The binder covers a mostly helical surface of an OsmC family protein from Actinomycetota, where small hydrophobic side chains lie among several arginines. It is a minibinder of 91 residues.

Target: MTDNSLRSVSIERTRTGHFTATNARGGTIGFGTGSGTGSGTGSGTEDGTGFTPVELLLAAIGGCTAADADVATARHEEPTEFTVTVSGDKISDELGNRMTDLTVTFTVRFPDGAPGDRARAILPRAVTASHERLCTVSRTVEIGTPVTATVADV

Starting binder: QPSFRFSRREVRTLRRLLRRLNRIARRNPENARRRIMRALDRMSQSDQDILQDASLGPIEVEDEEEEEEERELLRILEPVQDYLYQYFFPF

Computed backbone of the complex, before any changes:
Amino acid sequence: MTDNSLRSVSIERTRTGHFTATNARGGTIGFGTGSGTGSGTGSGTEDGTGFTPVELLLAAIGGCTAADADVATARHEEPTEFTVTVSGDKISDELGNRMTDLTVTFTVRFPDGAPGDRARAILPRAVTASHERLCTVSRTVEIGTPVTATVADV
Amino acid sequence: QPSFRFSRREVRTLRRLLRRLNRIARRNPENARRRIMRALDRMSQSDQDILQDASLGPIEVEDEEEEEEERELLRILEPVQDYLYQYFFPF
């Protein structure tokens, strides 16, 4: 009764360097630790094209704002192109490994006409509103929410 | 870069809708979220569209020199803005 707010995933190691995350609805995504892992969405691929944990973070950051922008604009007009590029630099210092200089760039096109004009006009507001208030992912990263890790007795 | 602006007709609708939502919130603060969500469910798509656009603020009106009206609309938006976020952008 108390926790409509809970979000949870389970991660299972399927073999060295390969993992599957499963959510409460039965959805799955595969990922791995780098080149040669072949991990991808749903099931890993053998060609080494799967995602790493850092890339999942980037996808989460861009995808969260993308979802807000999509809702805000699509009611006015369907886009003919909607691409979000997320990048940053991995650094190492005395505090450890982390990402810095995170950048999210929207490349979005709409048809000519009044509906497209309104969609183009609302897009920057949606991106700003998402970054400043709506996007749980971006907000969590910006604030630096602490993470507690424990090892269960088995 | 075109700026998003509300038409005169949209402003009249927006003011009416925001005042309604504020009344709901004030009458029963303990149940405001549930009641506002139900009110939003019962609104036409056109009314929802106007509220969704407004929730992203700021509110700008086509016929410039309406700064006082824009400030007033923002004031009545603020108390219900988070409910609108939650309804339209639940991610």
């Amino acid at each position: 009764m108390t926790d409509n707010s809970l979000r949870s995933v389970s991660i299972e190691r399927t073999r060295t360097g390969h993992f599957t995350a499963t959510n409460a609805r039965g959805g799955t995504i595969g990922f791995g630790t780098g080149s040669g892992t072949g991990s991808g969405t749903g099931s890993g691929t053998e060609d080494g094209t799967g995602f790493t944990p850092v890339e999942l973070l980037l996808a989460a950051i861009g995808g969260c704002t993308a979802a807000d922008a999509d809702v805000a604009t699509a009611r006015h007009e369907e886009p003919t192109e909607f691409t979000v590029t997320v990048s940053g630099d991995k650094i190492s210092d005395e505090l450890g490994n982390r990402m810095t200089d995170l950048t999210v760039t929207f490349t979005v096109r709409f048809p000519d006409g009044a509906p497209g004009d309104r969609a183009r006009a609302i897009l920057p507001r949606a991106v700003t509103a998402s970054h400043e208030r709506l996007c749980t992912v971006s907000r969590t990263v910006e604030i630096g929410t602490p993470v507690t890790a424990t090892v269960a007795d088995v | 870069q075109p700026s998003f602006r509300f038409s005169r007709r949209e402003v009249r609708t927006l003011r009416r809708l925001l005042r309604r939502l504020n009344r709901i919130a004030r009458r029963n603060p303990e149940n405001a979220r549930r009641r506002i969500m139900r009110a939003l469910d019962r609104m036409s798509q056109s009314d929802q569209d106007i509220l969704q656009d407004a929730s992203l603020g700021p509110i700008e009106v086509e016929d410039e020199e309406e700064e006082e009206e824009e400030r007033e609309l923002l004031r009545i938006l603020e108390p219900v803005q988070d409910y609108l976020y939650q309804y339209f952008f639940p991610f």

At the start, binder helix 3 lies against target R75, H76, I122 and A126. Binder F4 and E10 reach target R118, while F89 and F91 in the binder's tail cover the area around target V71. Structures and binding changes alike are computed, not measured, and reflect how a structure prediction model rates each variant's interface. All mutations are in the binder.

## Design 1

Q45R+Q52M is predicted to improve binding over the start. Q52 gives up a hydrogen bond to the backbone of target V71, and M52 packs against target A72 and R75. R45, at a previously idle position, lies along target R75 and bonds to its backbone despite their like charges. Nearby, binder Q48 gains a hydrogen bond to target R75, and binder D53 a salt bridge to target R118. Methionine plausibly suits the nonpolar stem of the arginine, though the mutations share the credit. This becomes the current lead.

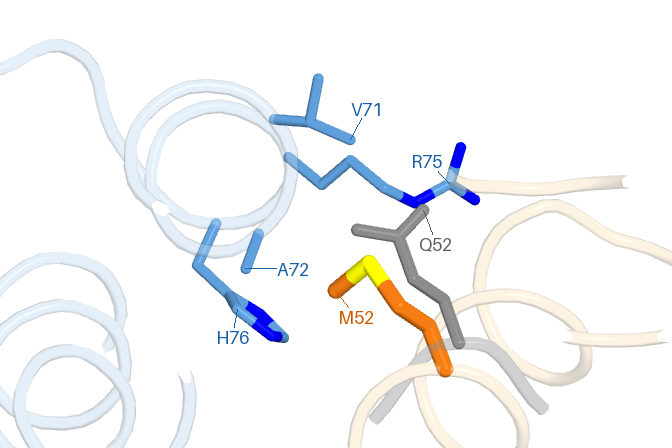
Q52M beside target V71, A72, R75 and H76, with the old side chain gray, the new one orange and target residues blue. Throughout, dashed lines are the polar contacts of just the one model drawn; a bond that most other predictions lack is treated as absent in the text.

## Design 2

With D49N+I76L+F91Q, predicted binding is essentially unchanged. N49 replaces a salt bridge to target R75 with a hydrogen bond and packing. Q91 trades the ring's packing on target A67, D68 and V71 for a hydrogen bond to D68, and binder position 76 stays off the interface. Gains and losses may cancel. The lead stays.

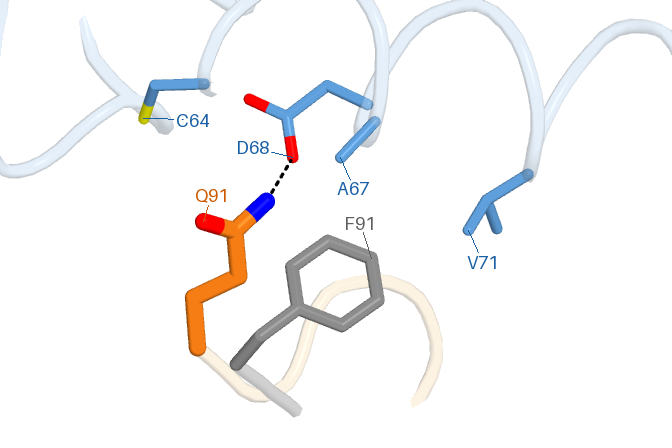
F91Q near target A67, D68 and V71.

## Design 3

A54I+L56P+F88M is predicted to impair binding severely. The model cannot place this binder reliably, so only the old contacts offer clues. L56 rests on target R125, A126 and A129, F88 on target R75, and A54 grazes target R125. Proline may distort helix 3 while removing its leucine contact, but the other mutations could also contribute.

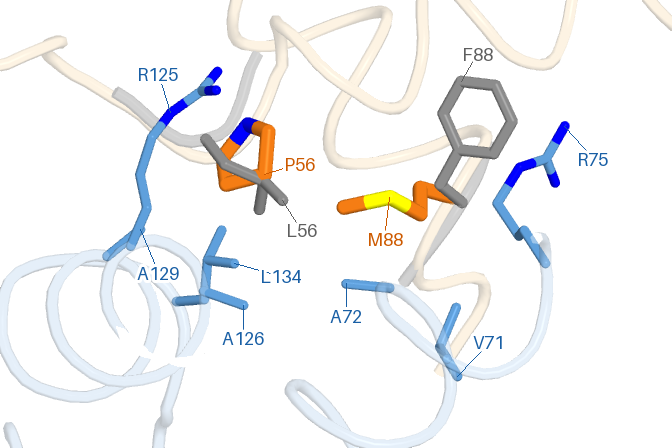
L56P and F88M with target R75, R125, A126 and A129.

## Design 4

R45Q+Q48E also brings a large predicted loss of binding, with no dependable docked structure. In the lead, both binder residues hydrogen-bond to target R75. Glutamate might look like a natural partner for arginine, but here it does not make up for removing R45, and it may itself be harmful.

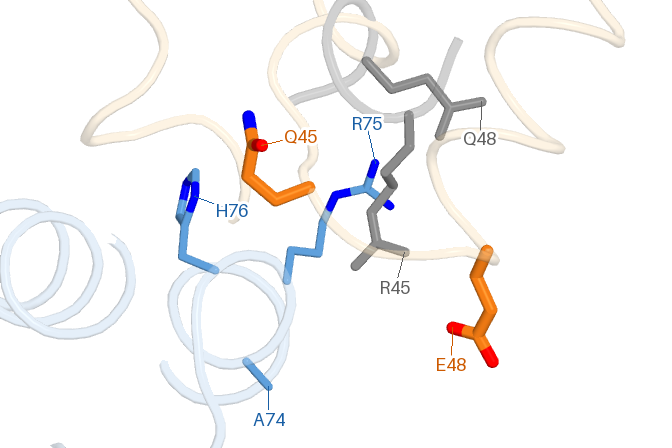
Q48E and R45Q near target R75 and H76, with the variant laid onto the earlier design's pose.

## Design 5

The model predicts that D49N+Q81E+Y85H improves binding. N49 exchanges the salt bridge for a hydrogen bond to target R75 and packs on both R75 and target H76. E81 forms a new salt bridge with target R133, while H85 keeps tyrosine's contact with target L134 but releases R133. Since D49N also appears in the neutral design 2, its effect may depend on the accompanying mutations. All three carry forward in the new lead.

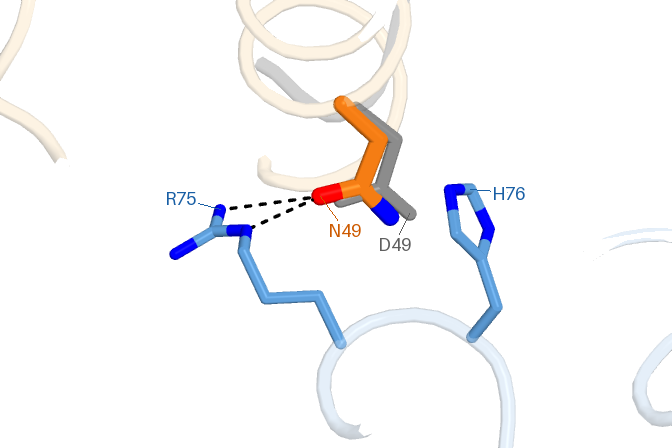
D49N beside target R75 and H76.

## Design 6

F6R+D53E+E81R makes no appreciable difference to predicted binding. E53 preserves aspartate's contacts with target H76, R118, I122 and R125, suggesting that either acid fits. R6 sits near target R125, and R81 turns the salt bridge with target R133 into a meeting of like charges. These positions seem tolerant, although the lead is unchanged.

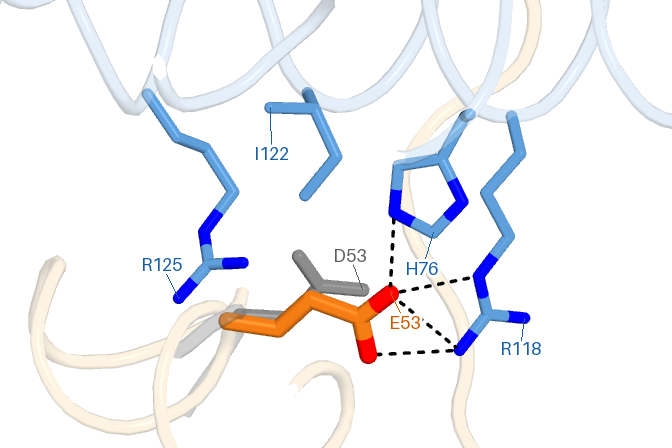
D53E among target H76, R118, I122 and R125.

## Design 7

A54G+L56F+D82T is predicted to impair binding. F56 keeps leucine's partners and reaches target A72 and I122 as well. However, G54 loses a light touch on target R125, and T82 loses the salt bridge to target R133. Glycine may also loosen helix 3. Broader packing does not secure a better result here, and the design is dropped.

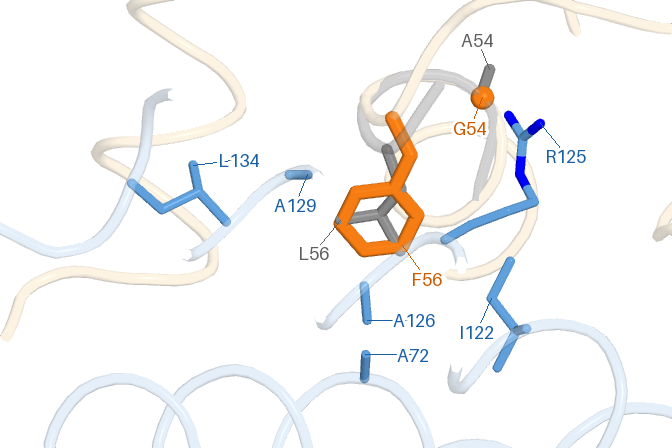
L56F and A54G near target A72, I122, R125, A126 and A129.

## Design 8

Predicted binding improves with I50L+L74D+I76L. L50 brushes target R118, which isoleucine did not steadily reach, while binder positions 74 and 76 remain away from the target. Binder N49 gains a hydrogen bond to the backbone of target R75, and binder A54 bonds through its own backbone to target R125. Binder D82 loses its salt bridge. Leucine favors helices more than isoleucine does, so helix 3 may settle better, but this is an indirect explanation. The design becomes the current lead.

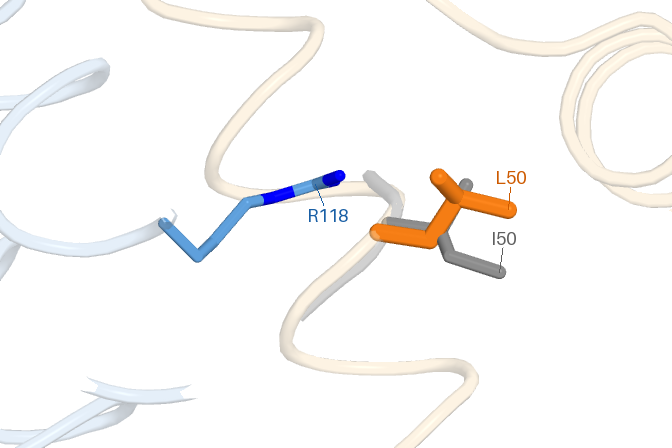
I50L beside target R118.

## Design 9

For D53N+P58A+F88M, the prediction is sharply impaired binding, and no reliable pose emerges. In the lead, D53 bridges to target R118 and hydrogen-bonds to target H76, P58 bonds through its backbone to target R125, and F88 lies on target R75. Neutral asparagine cannot form the salt bridge that E53 kept. F88M is shared with design 3, however, so charge is only one possible cause.

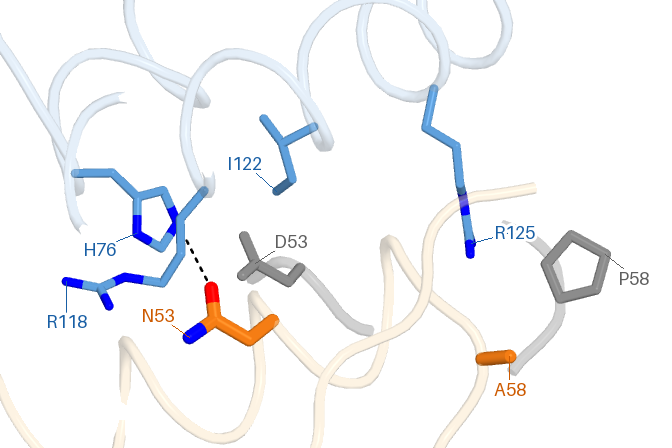
D53N and P58A near target H76, R118, I122 and R125.

## Design 10

R45K+L50A+F89I weakens predicted binding. F89 spans target D68, V71, A72 and L134, whereas I89 misses A72 and only skims the rest. K45 hardly reaches target R75, and A50 loses touch with target R118. Each replacement is smaller, and reduced coverage probably explains the decline.

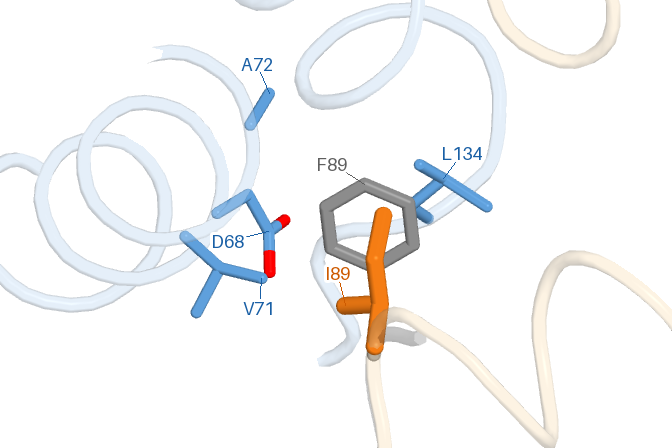
F89I over target D68, V71, A72 and L134.

## Design 11

F4Y+N49S is expected to impair binding. Y4 adds a hydrogen bond to target R118 and packs on target A121, but leaves target R125. S49 still bonds to the side chain of target R75, yet loses the backbone bond and the packing on R75 and target H76. Serine may be too short to do all that asparagine does.

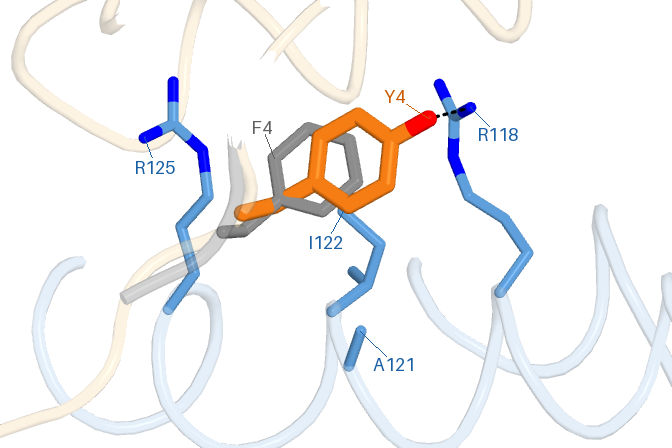
F4Y among target R118, A121, I122 and R125.

## Design 12

A steep fall in predicted binding follows G57Q+H85F+F89D, and the binder's placement becomes uncertain. In the lead, the G57 backbone bonds to target R125 and H85 rests on target L134. D89 would put a charge on a largely hydrophobic patch, beside the acidic target D68. That is a plausible mismatch, though replacing glycine could also strain the loop.

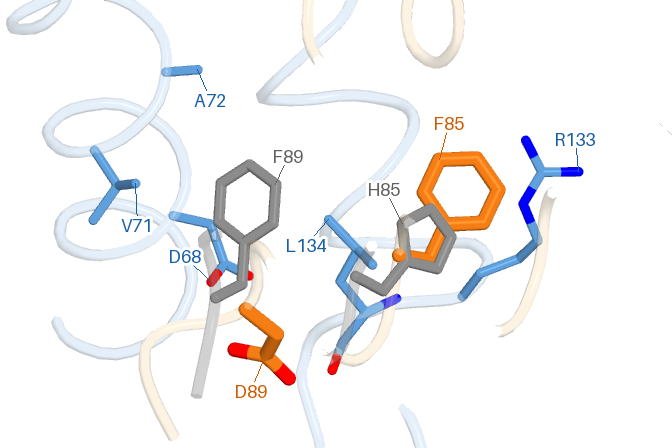
F89D and H85F near target D68, V71, A72, R133 and L134.

## Design 13

Q48R+M52E+F89M is predicted to impair binding greatly. R48 loses glutamine's hydrogen bond to target R75. E52 gains a salt bridge to that arginine but leaves target A72, and M89 keeps the ring's partners except target D68. Binder R45 also comes away from target R75. A new charge pair apparently cannot repay these losses.

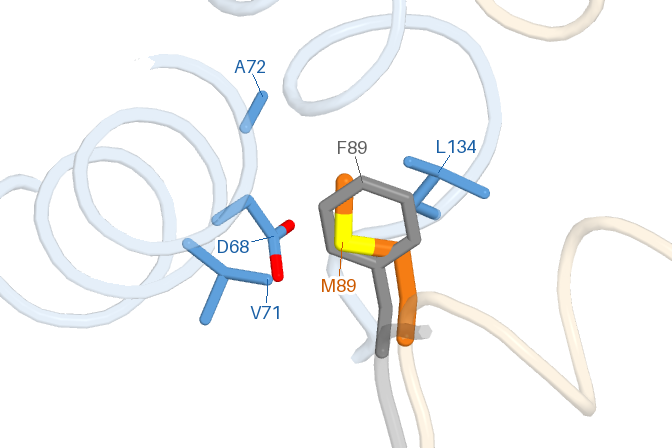
F89M over target D68, V71, A72 and L134.

## Design 14

With Q1R+E10N+F88V, predicted binding is far weaker. R1 loses a faint contact with target P124, and N10 loses the salt bridge to target R118. V88 only grazes target V71, leaving target R75, as does binder R45. Losing support at both target arginines is a likely explanation.

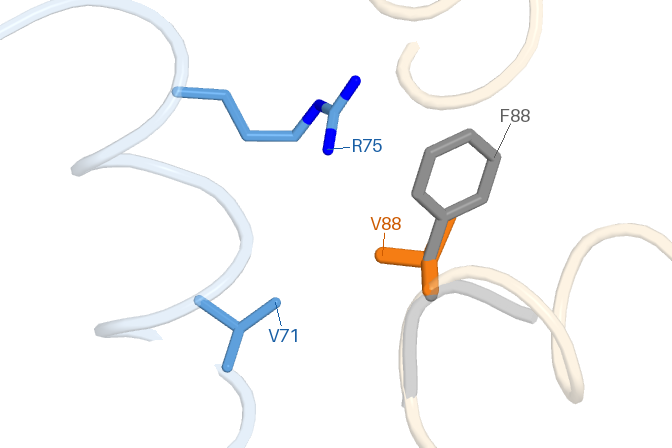
F88V near target V71 and R75.

## Design 15

Q1M+F88Y+F89V likewise impairs predicted binding heavily. M1 makes no lasting contact, and Y88 still lies on target R75. V89 scarcely meets target D68 and L134 and loses V71 and A72, while binder F91 also slips off target V71. As with I89, a small branched side chain seems unable to cover this patch.

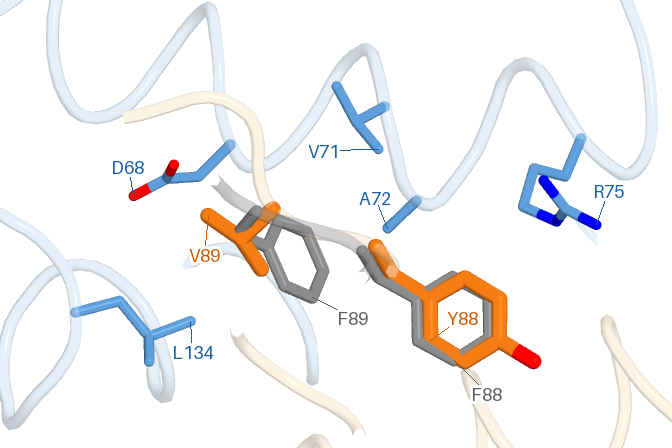
F89V and F88Y near target D68, V71, A72, R75 and L134.

## Design 16

L50D+F89Y is predicted to impair binding. D50 only brushes target R118, as leucine did, and forms no salt bridge. Y89 keeps the ring's packing except on target A72. The contacts explain little, though aspartate may destabilize the helix and the hydroxyl may fit poorly.

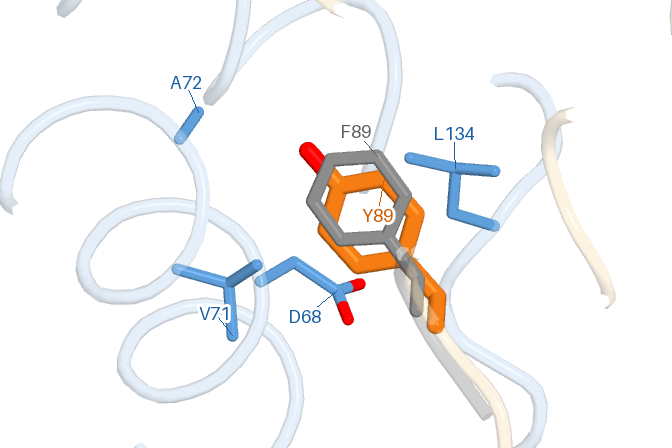
F89Y over target D68, V71, A72 and L134.

## Design 17

Predicted binding declines with N49D+L50I+H85Q. D49 restores the salt bridge to target R75 but gives up asparagine's packing on it and the bond to its backbone. I50 leaves target R118, binder A54 loses its bond to target R125, and Q85 keeps contact with target L134. The reversions undo parts of designs 5 and 8, consistent with N49 and L50 helping to seat helix 3.

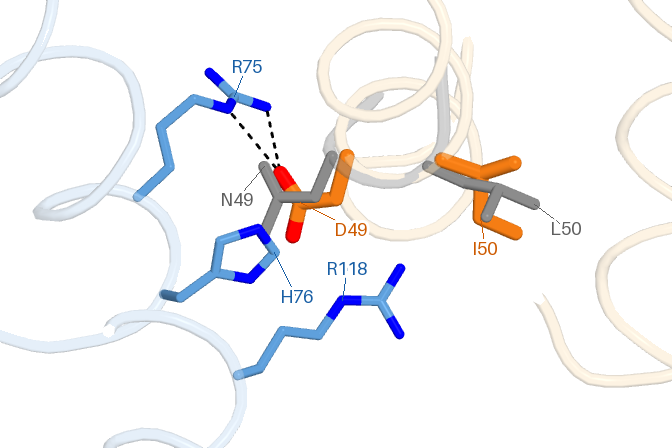
N49D and L50I near target R75, H76 and R118.

## Design 18

F4S+R45L+A54S produces a large drop in predicted binding. S4 touches target A121 and R125 but leaves R118 and I122, which the ring covered. L45 makes only glancing contact with target R75. Both S54 and binder D53 lose their backbone bonds to target R125. The interface probably loosens around all three target arginines.

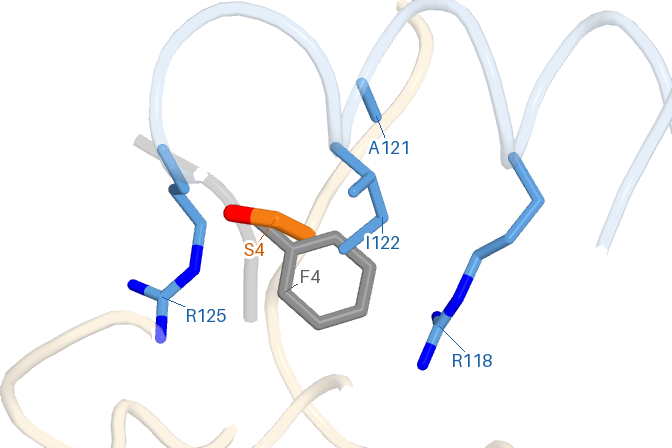
F4S among target R118, A121, I122 and R125.

## What the predictions favor

Design 8 is the best overall, with a confidently modelled interface and far better predicted binding than the start. It carries Q45R+Q52M, D49N+Q81E+Y85H and I50L+L74D+I76L.

Final binder: QPSFRFSRREVRTLRRLLRRLNRIARRNPENARRRIMRALDRMSRSDQNLLMDASLGPIEVEDEEEEEEERELDRLLEPVEDYLHQYFFPF

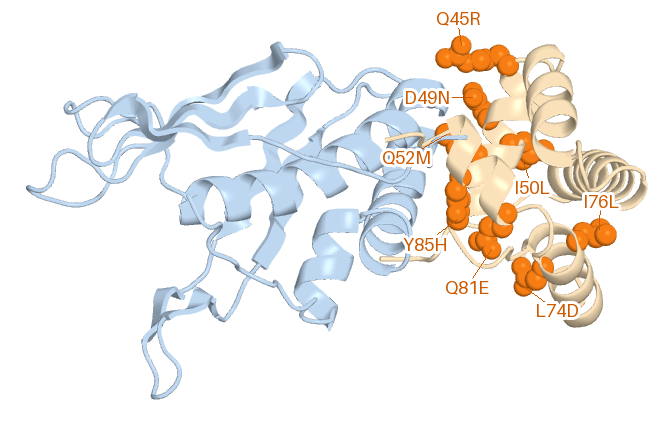
The final complex, with the target pale blue, the binder pale orange and side chains that differ from the start shown as orange spheres.

Because mutations come in groups, preferences at single positions are inferences. Around target R75, the predictions favor packing and neutral hydrogen bonds, supplied by binder R45, Q48, N49, M52 and F88. Designs that introduce acids at binder positions 48, 49 or 52 all fare worse. Target R118 does appear to want acids, namely binder E10 and either D53 or E53, with binder F4 covering it and target I122.

Near target R125, the predictions favor keeping binder L56 and the backbone contacts of binder D53, A54, G57 and P58, with L50 earlier in helix 3. The patch of target D68, V71, A72 and L134 is best served by binder F89, since every design that replaces it loses ground. Salt bridges to target R133 seem less important. The main changes to avoid are shrinking binder F4, F88 or F89, putting a charge on the hydrophobic patch, and placing proline or glycine in helix 3.